# Refining a minibinder against 7,8-dihydroneopterin aldolase

The starting design is a 93-residue minibinder that rests its third and fourth helices against 7,8-dihydroneopterin aldolase from Chitinophagaceae. All structures and binding effects here are computed, and none has been tested experimentally.

Target sequence: MLSIYLNNVVFWAYHGLYKEEKITGNEFEVNLRVDYNASRPASFQSIHDTINYVALFKIVQHRMEKATPLLEAIALDIATDILSEFAMAERVIISIKKLNPPIPDFKGSVSVSFEMDRNHFNQAS

Starting binder: MGNAEIKRRLAENKRRVRESGYTGLFESVDFVEDFHKRKRGKLSQEQQLAVPRELFKIQQAYLDKNRDNPEAVETALSIFADVNKVLQAILKQ

Here is the predicted structure of the unmutated complex.
């Protein structure tokens, strides 16, 4: 089993429940891990024998463009879309970090982390 | 949104700031207007993040300074809503 990562992928977006967040926006950092079966080691002769990281990025990017109140919903949708698009994918681990949340006197970030495997995807679909 | 509409909305936002008396709000409108005047062609991915990040700093500084004045905050958020839409339109050019 192989793993592919998108690390430190940054977006400007308008996710959140708070009115201020929806208006001023925020910076978000996405970290993604996808575990997949490379069923034939000798078949690494084509990009079709692995998961295309450009395709992973596009799934993340398209979902991050849709302002959503809860980061958990974004994480769930991205994991679901990846498992739906890539039959060889076995597990998705995603985190979404909001930089500079509008919390008085708070200096830091908040994040959600979500894990979905093939069994969870099959039960939910 | 084309350049003429961008200029019209920025002018309207300046008018709203002036009439509100909350003159600290000019900084956000002026930032976007100055950016629109300087922008040449398509922005890099780094620039696409840097510009809204800088506007956010300006807007957060105003909100933090005026947190105990609900009328100032409400006025600011109303103006920021349009200013930020205008910025997004400029970034998409």
């Amino acid at each position: 089993m192989l793993s592919i990562y998108l690390n430190n992928v940054v977006f400007w977006a308008y996710h959140g429940l708070y009115k201020e967040e929806k208006i001023t926006g925020n910076e978000f950092e996405v970290n993604l891990r996808v575990d997949y079966n490379a069923s034939r080691p000798a078949s690494f002769q084509s990009i079709h024998d692995t998961i295309n990281y450009v395709a992973l990025f596009k799934i993340v990017q398209h979902r991050m463009e849709k302002a959503t109140p809860l980061l958990e919903a974004i994480a769930l949708d991205i994991a679901t879309d990846i498992l739906s698009e890539f039959a060889m994918a076995e597990r998705v681990i995603i985190s979404i970090k909001k930089l500079n949340p509008p919390i008085p006197d708070f200096k830091g970030s908040v994040s959600v982390s979500f894990e979905m495997d093939r069994n969870h995807f099959n039960q939910a679909s | 949104m084309g350049n003429a509409e961008i200029k019209r909305r920025l002018a309207e936002n300046k008018r709203r700031v002036r009439e509100s008396g909350y003159t600290g709000l000019f900084e956000s409108v002026d930032f976007v207007e100055d950016f629109h005047k300087r922008k040449r062609g398509k922005l890099s991915q780094e620039q696409q993040l840097a510009v809204p990040r800088e506007l956010f700093k300006i807007q957060q500084a105003y909100l933090d300074k005026n947190r105990d004045n609900p009328e100032a905050v409400e006025t600011a958020l109303s103006i920021f809503a349009d200013v930020n839409k205008v910025l997004q339109a400029i970034l998409k050019q």

On binder helix 3, L49, P52, R53 and F56 gather around target W12, and R53 forms a salt bridge with target E27. Further along, Q59 meets target T24, while Q60 and L63 meet target E20. On helix 4, L77, A81 and N84 contact target I23, and Q88 reaches target Y14. Throughout, positions 45 to 88 belong to the binder, and all other numbered residues to the target.

## Around target Y14, W12 and T24

The first step, Q to M at position 88, is predicted to be harmless but brings no gain. Glutamine both hydrogen-bonds to target Y14 and lies against it, whereas methionine keeps only the packing. The hydrogen bond therefore seems dispensable. The starting design remains the current lead.

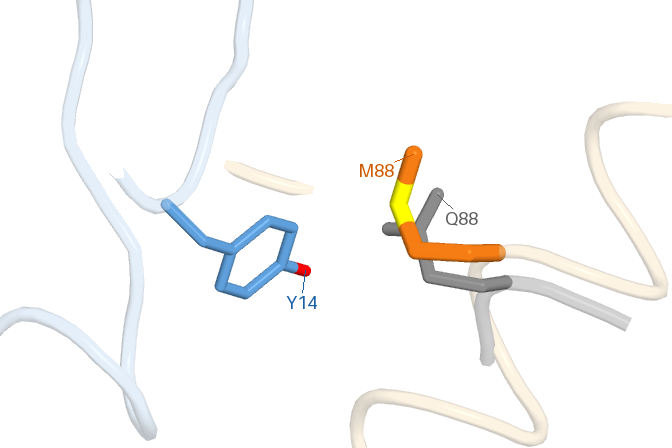
Q to M at position 88 beside target Y14, with the old side chain gray, the new one orange and target residues blue. Dashes in these pictures mark polar contacts in a single prediction; the text follows the consensus of the predictions, so the two can differ.

With P to Y at position 52, the modelled interface deteriorates sharply. Proline sits against target W12, but the tyrosine variant cannot be placed reliably on the target. A large, rigid ring may not fit here.

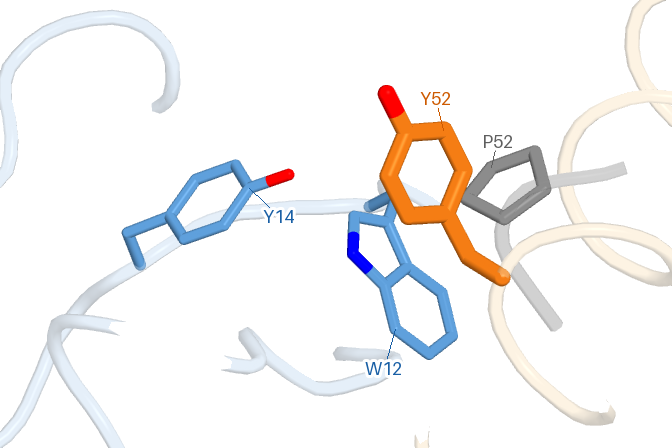
P to Y at position 52, overlaid on the earlier pose, with target W12 and Y14.

Changing Q to L at position 59 is predicted to be very harmful. Glutamine contacts target T24, and with leucine the binding arrangement becomes uncertain. The polar amide may suit this spot better than a branched hydrocarbon.

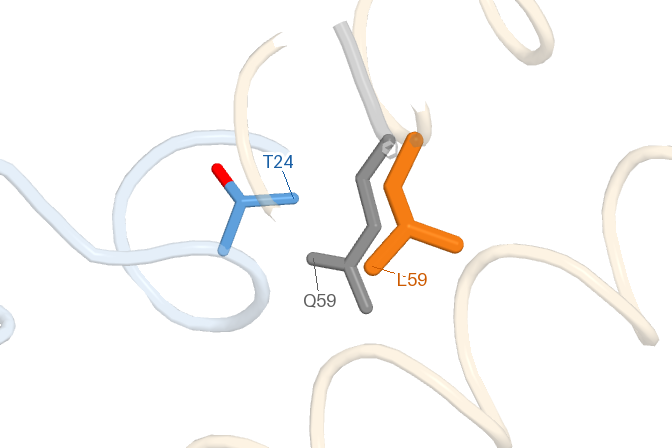
Q to L at position 59, overlaid on the earlier pose, with target T24.

P to L at position 52 makes the design more likely to bind, by the model. Leucine keeps the contact with target W12 and may cover the indole better than proline, without tyrosine's bulk. Elsewhere, L77 gains contact with target K19, while L49 loses target F11 and A81 loses target I23. This variant becomes the current lead.

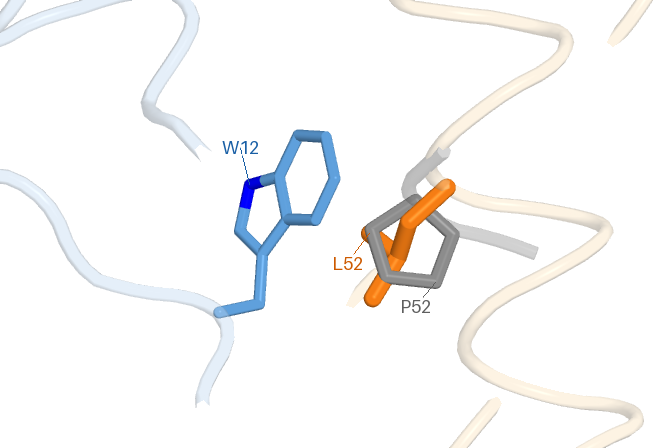
P to L at position 52 beside target W12.

## Target E27 and the stretch from K19 to N26

R to H at position 53 is far inferior by the score. Arginine forms the salt bridge with target E27, and the histidine variant has no dependable placement. Shorter and mostly uncharged, histidine probably cannot maintain that pairing.

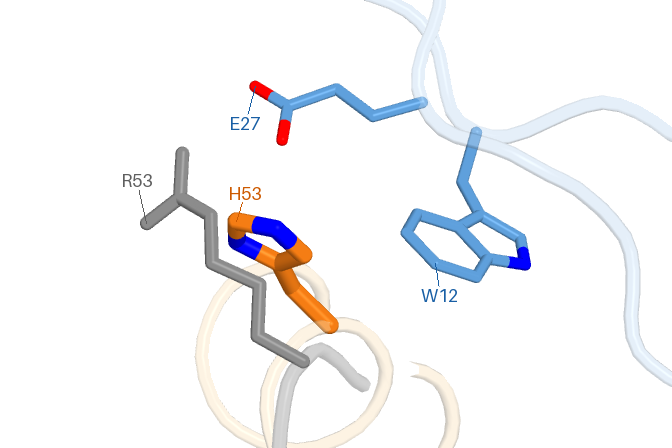
R to H at position 53 with target W12 and E27.

The next mutation, L to F at position 77, is predicted to do considerable harm. Leucine nestles against target K19 and I23, whereas phenylalanine leaves the docking unresolved. The ring may be the wrong shape for this face of the target helix.

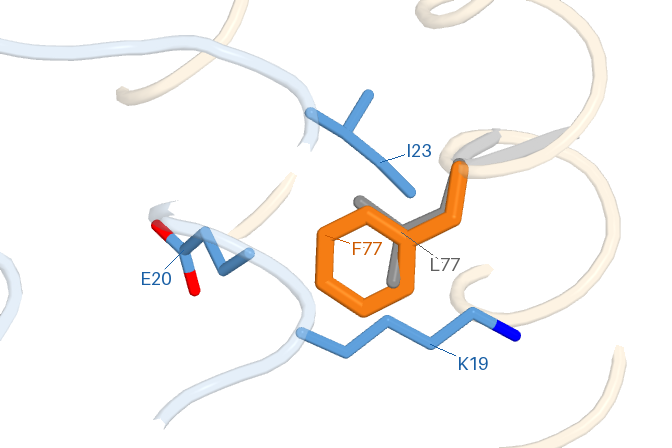
L to F at position 77, overlaid on the earlier pose, with target K19, E20 and I23.

One step combines L to Q at position 52, F to R at position 56 and Q to E at position 88, and predicted binding is essentially unchanged. Q52 still touches target W12, and E88 retains the hydrogen bond to target Y14. F56 lies against target W12, T24 and N100, while R56 keeps W12 and hydrogen-bonds to N26 and the N100 backbone. Gains and losses may cancel, but this step cannot separate them. The combination is not kept.

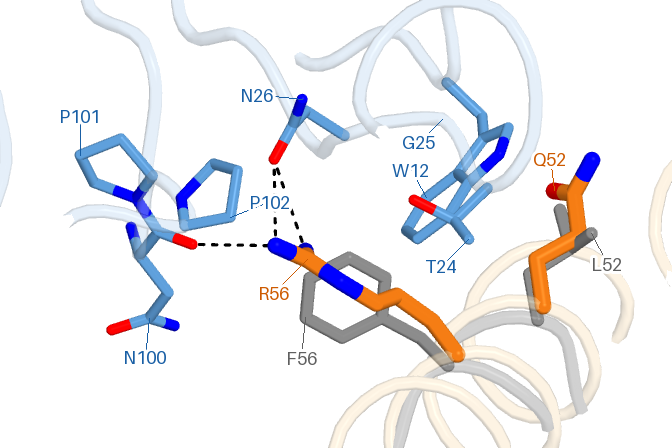
F to R at position 56 and L to Q at position 52, with target residues including W12, N26 and N100.

By the model, L to Y at position 63 makes binding much less likely. Tyrosine preserves leucine's contact with target E20 and adds a hydrogen bond to target T24, but Q60 loses its hydrogen bond to E20. The new bond may not make up for disturbing that neighbour.

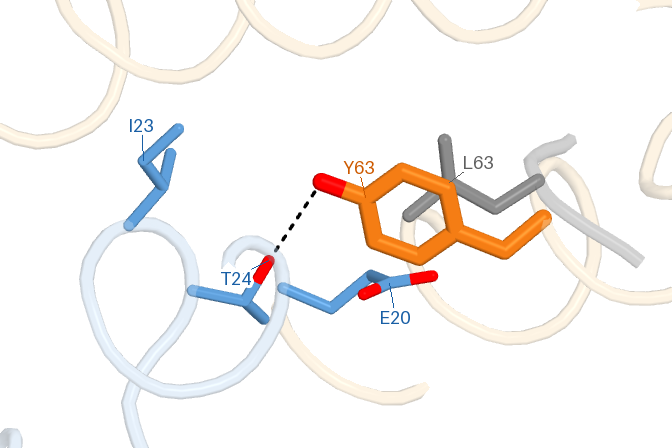
L to Y at position 63 with target E20, I23 and T24.

Together, F to H at position 56, R to F at position 67 and L to G at position 77 are predicted to be strongly harmful. No trustworthy complex emerges. The mutations shrink the ring beside target W12, remove the charge that pairs loop residue R67 with target E20, and strip away the side chain facing target K19 and I23. Any of these could contribute.

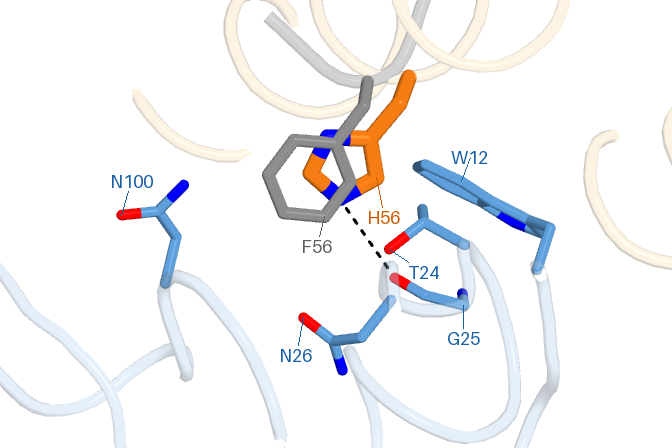
F to H at position 56 with target W12, T24, G25, N26 and N100.

After E to Q at position 74, the design is far inferior by the score. E74 has no consistent partner on the target, yet the variant's placement becomes doubtful. The contacts do not explain this result.

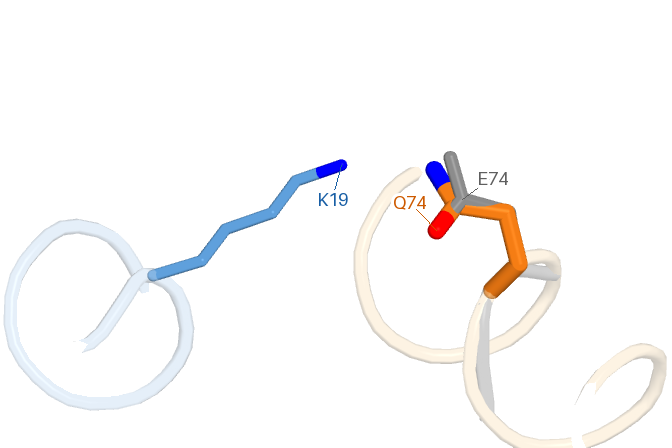
E to Q at position 74, overlaid on the earlier pose, with target K19.

## The target loops at N100 and Y14

On its own, F to R at position 56 improves the modelled interface. Like phenylalanine, arginine lies against target W12 and T24, but it also hydrogen-bonds to target N26 and the backbone of G25 and N100. Its long stem seems to preserve packing while its tip reaches polar groups that a phenyl ring cannot satisfy. A81 also regains target I23. R56 joins L52 in the current lead.

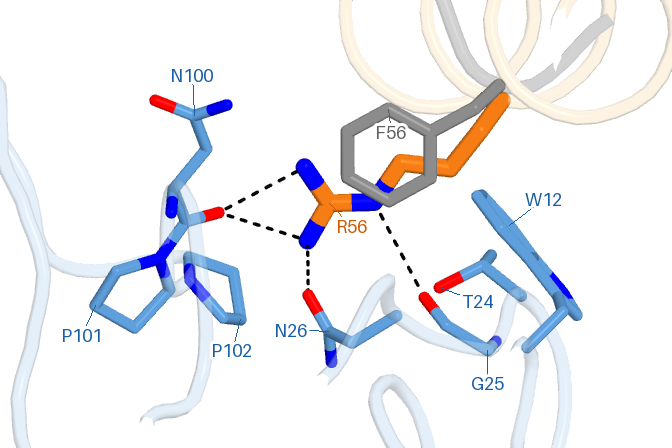
F to R at position 56 with target residues including W12, T24, G25, N26 and N100.

Q to L at position 88 is predicted to be neutral. A hydrogen bond to target Y14 gives way to nonpolar contact, and R56 loses touch with target T24. As with methionine, either way of meeting Y14 appears acceptable. The current lead keeps Q88.

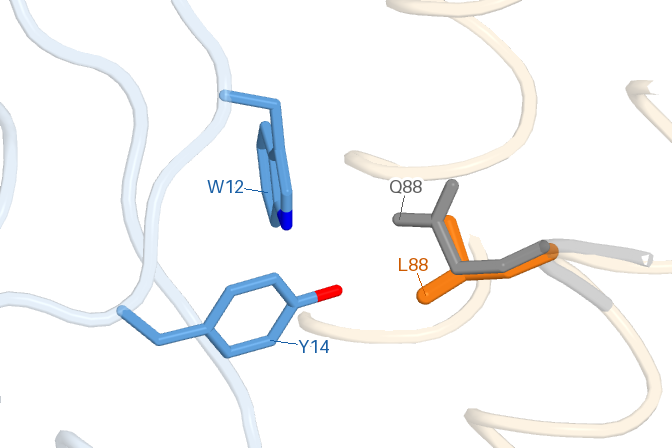
Q to L at position 88 with target W12 and Y14.

## Around target E20 and along the V10 to W12 strand

The modelled interface deteriorates badly with L to Y at position 77. Leucine's contacts with target K19 and I23 are replaced by packing against target E20 and a hydrogen bond to the target P102 backbone, and R56 loses target T24. Taken with the phenylalanine result, this suggests that aromatic rings fit poorly where leucine sits.

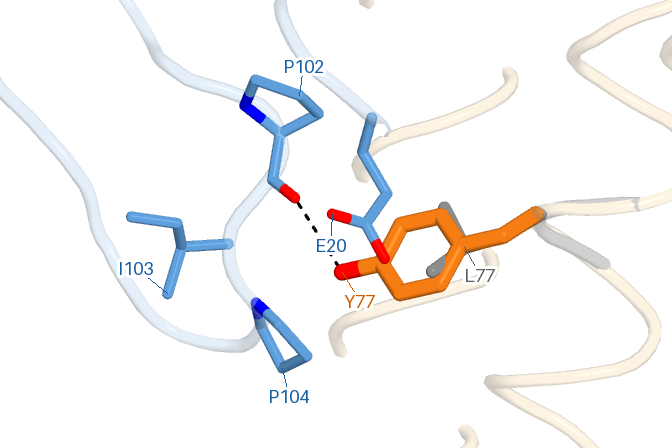
L to Y at position 77, with the old binder overlaid on the new pose, near target E20, P102, I103 and P104.

R to N at position 67 leaves the design less likely to bind, by the model. The short, neutral asparagine gives up the salt bridge to target E20 and finds no lasting partner, while A81 loses target I23. Q59 gains contact with target T24 and E74 pairs with target K19, but these apparently do not compensate.

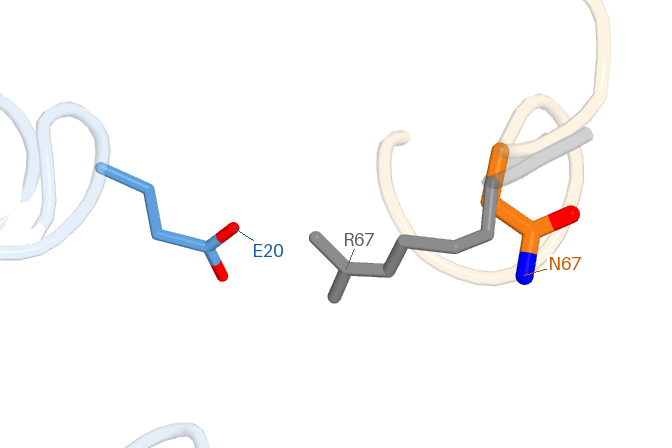
R to N at position 67 beside target E20.

Combining Q to Y at position 45, I to V at position 79 and Q to L at position 88 is predicted to be helpful. Y45 keeps glutamine's hydrogen bond to the target V10 backbone and adds packing against that residue. Position 79 makes no regular target contact before or after. L88 again swaps a hydrogen bond for packing at target Y14, and R56 loses target T24. Since L88 alone is neutral, Y45 is a plausible contributor, but no variant isolates it. All three mutations enter the current lead.

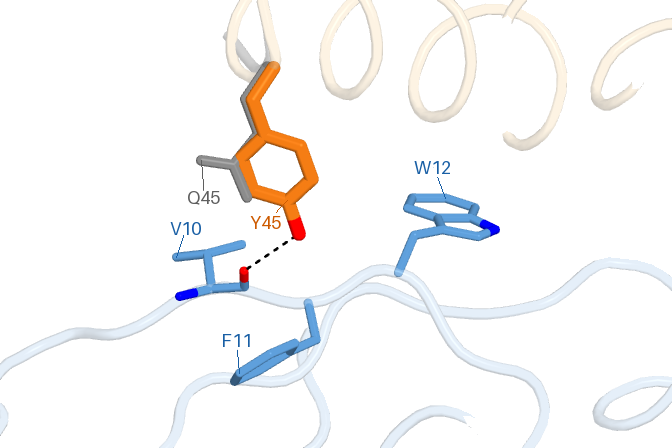
Q to Y at position 45 with target V10, F11 and W12.

A step with L to W at position 52, Q to S at position 59 and L to R at position 63 is markedly inferior by the score. W52 still meets target W12, and S59, like glutamine, only grazes target T24. R63 adds a salt bridge to target E20, but Q60 loses its hydrogen bond there, as it does with Y63. Y45 shifts from target V10 to F11 and the W12 backbone, and F80 reaches target T24. The interface seems to rearrange unfavourably, though no single mutation can be blamed.

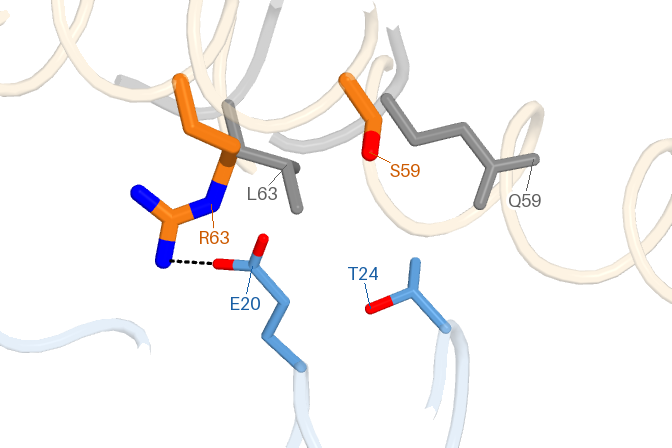
L to R at position 63 and Q to S at position 59, with target E20 and T24.

Q to N at position 59 is predicted to be harmful. Both amides merely brush target T24, and R56 gains packing against target N26. Glutamine's extra length may matter, but the contacts offer no clear reason.

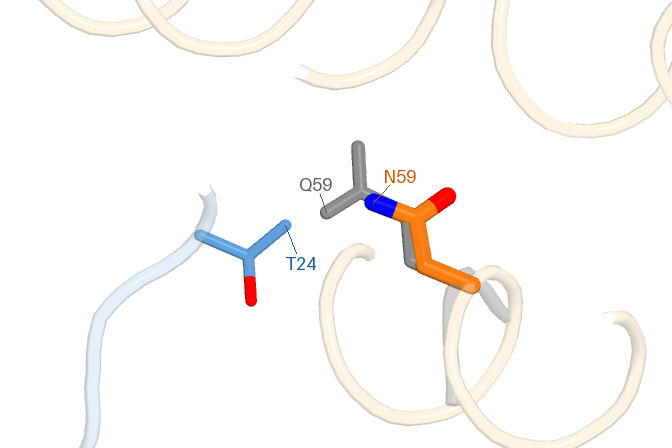
Q to N at position 59 beside target T24.

With L to D at position 52, the model finds binding far less likely. Leucine rests on target W12, whereas the aspartate variant settles into no convincing arrangement. Burying a short, charged side chain against the indole is probably costly.

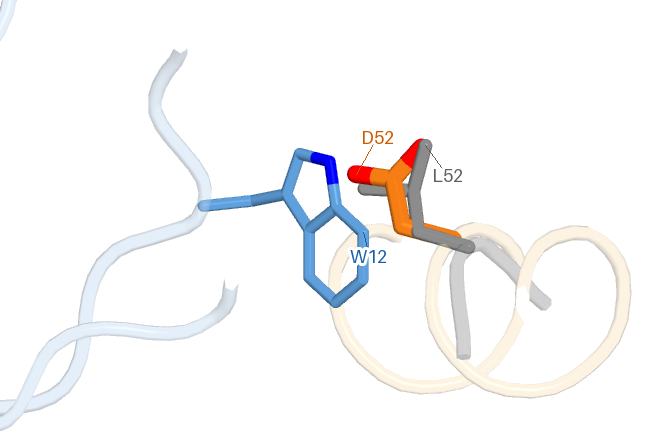
L to D at position 52 beside target W12.

## The whole interface

The best design overall carries Y45, L52, R56, V79 and L88. It is far superior to the starting design by the score, and its interface is predicted with confidence.

Final binder: MGNAEIKRRLAENKRRVRESGYTGLFESVDFVEDFHKRKRGKLSYEQQLAVLRELRKIQQAYLDKNRDNPEAVETALSVFADVNKVLLAILKQ

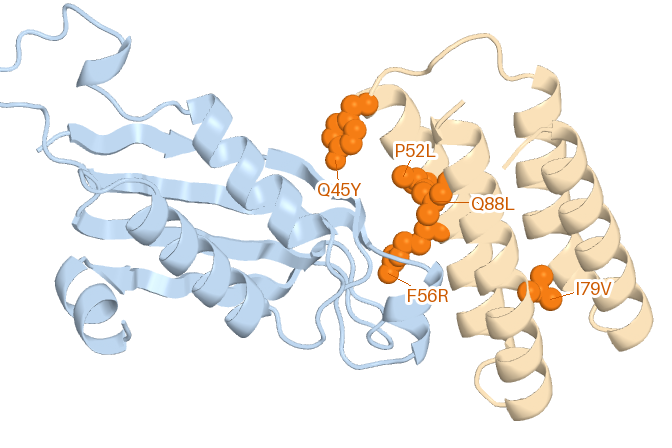
The final complex, with the target pale blue, the binder pale orange and side chains that differ from the start as orange spheres.

The predictions favor a binder that covers target V10 and W12 with Y45, L49 and a medium-sized aliphatic side chain, leucine, at position 52. Beside this patch they favor arginine at 53 to pair with target E27, and at 56 to combine packing against W12 with hydrogen bonds to target G25, N26 and N100. Target E20 appears best served by Q60 and L63, with arginine retained at 67, although its salt bridge is not evident in the final model. L77 and A81 supply nonpolar contact with target I23, and N84 hydrogen-bonds to its backbone. Position 88 is tolerant, accepting polar or nonpolar contact with target Y14.

The predictions argue against tyrosine or aspartate at 52, aromatic rings at 77, loss of arginine at 53 or 67, and larger residues at 63 that cost Q60 its hydrogen bond. They also favor keeping Q59 and E74, which appear to matter more than their sparse contacts suggest.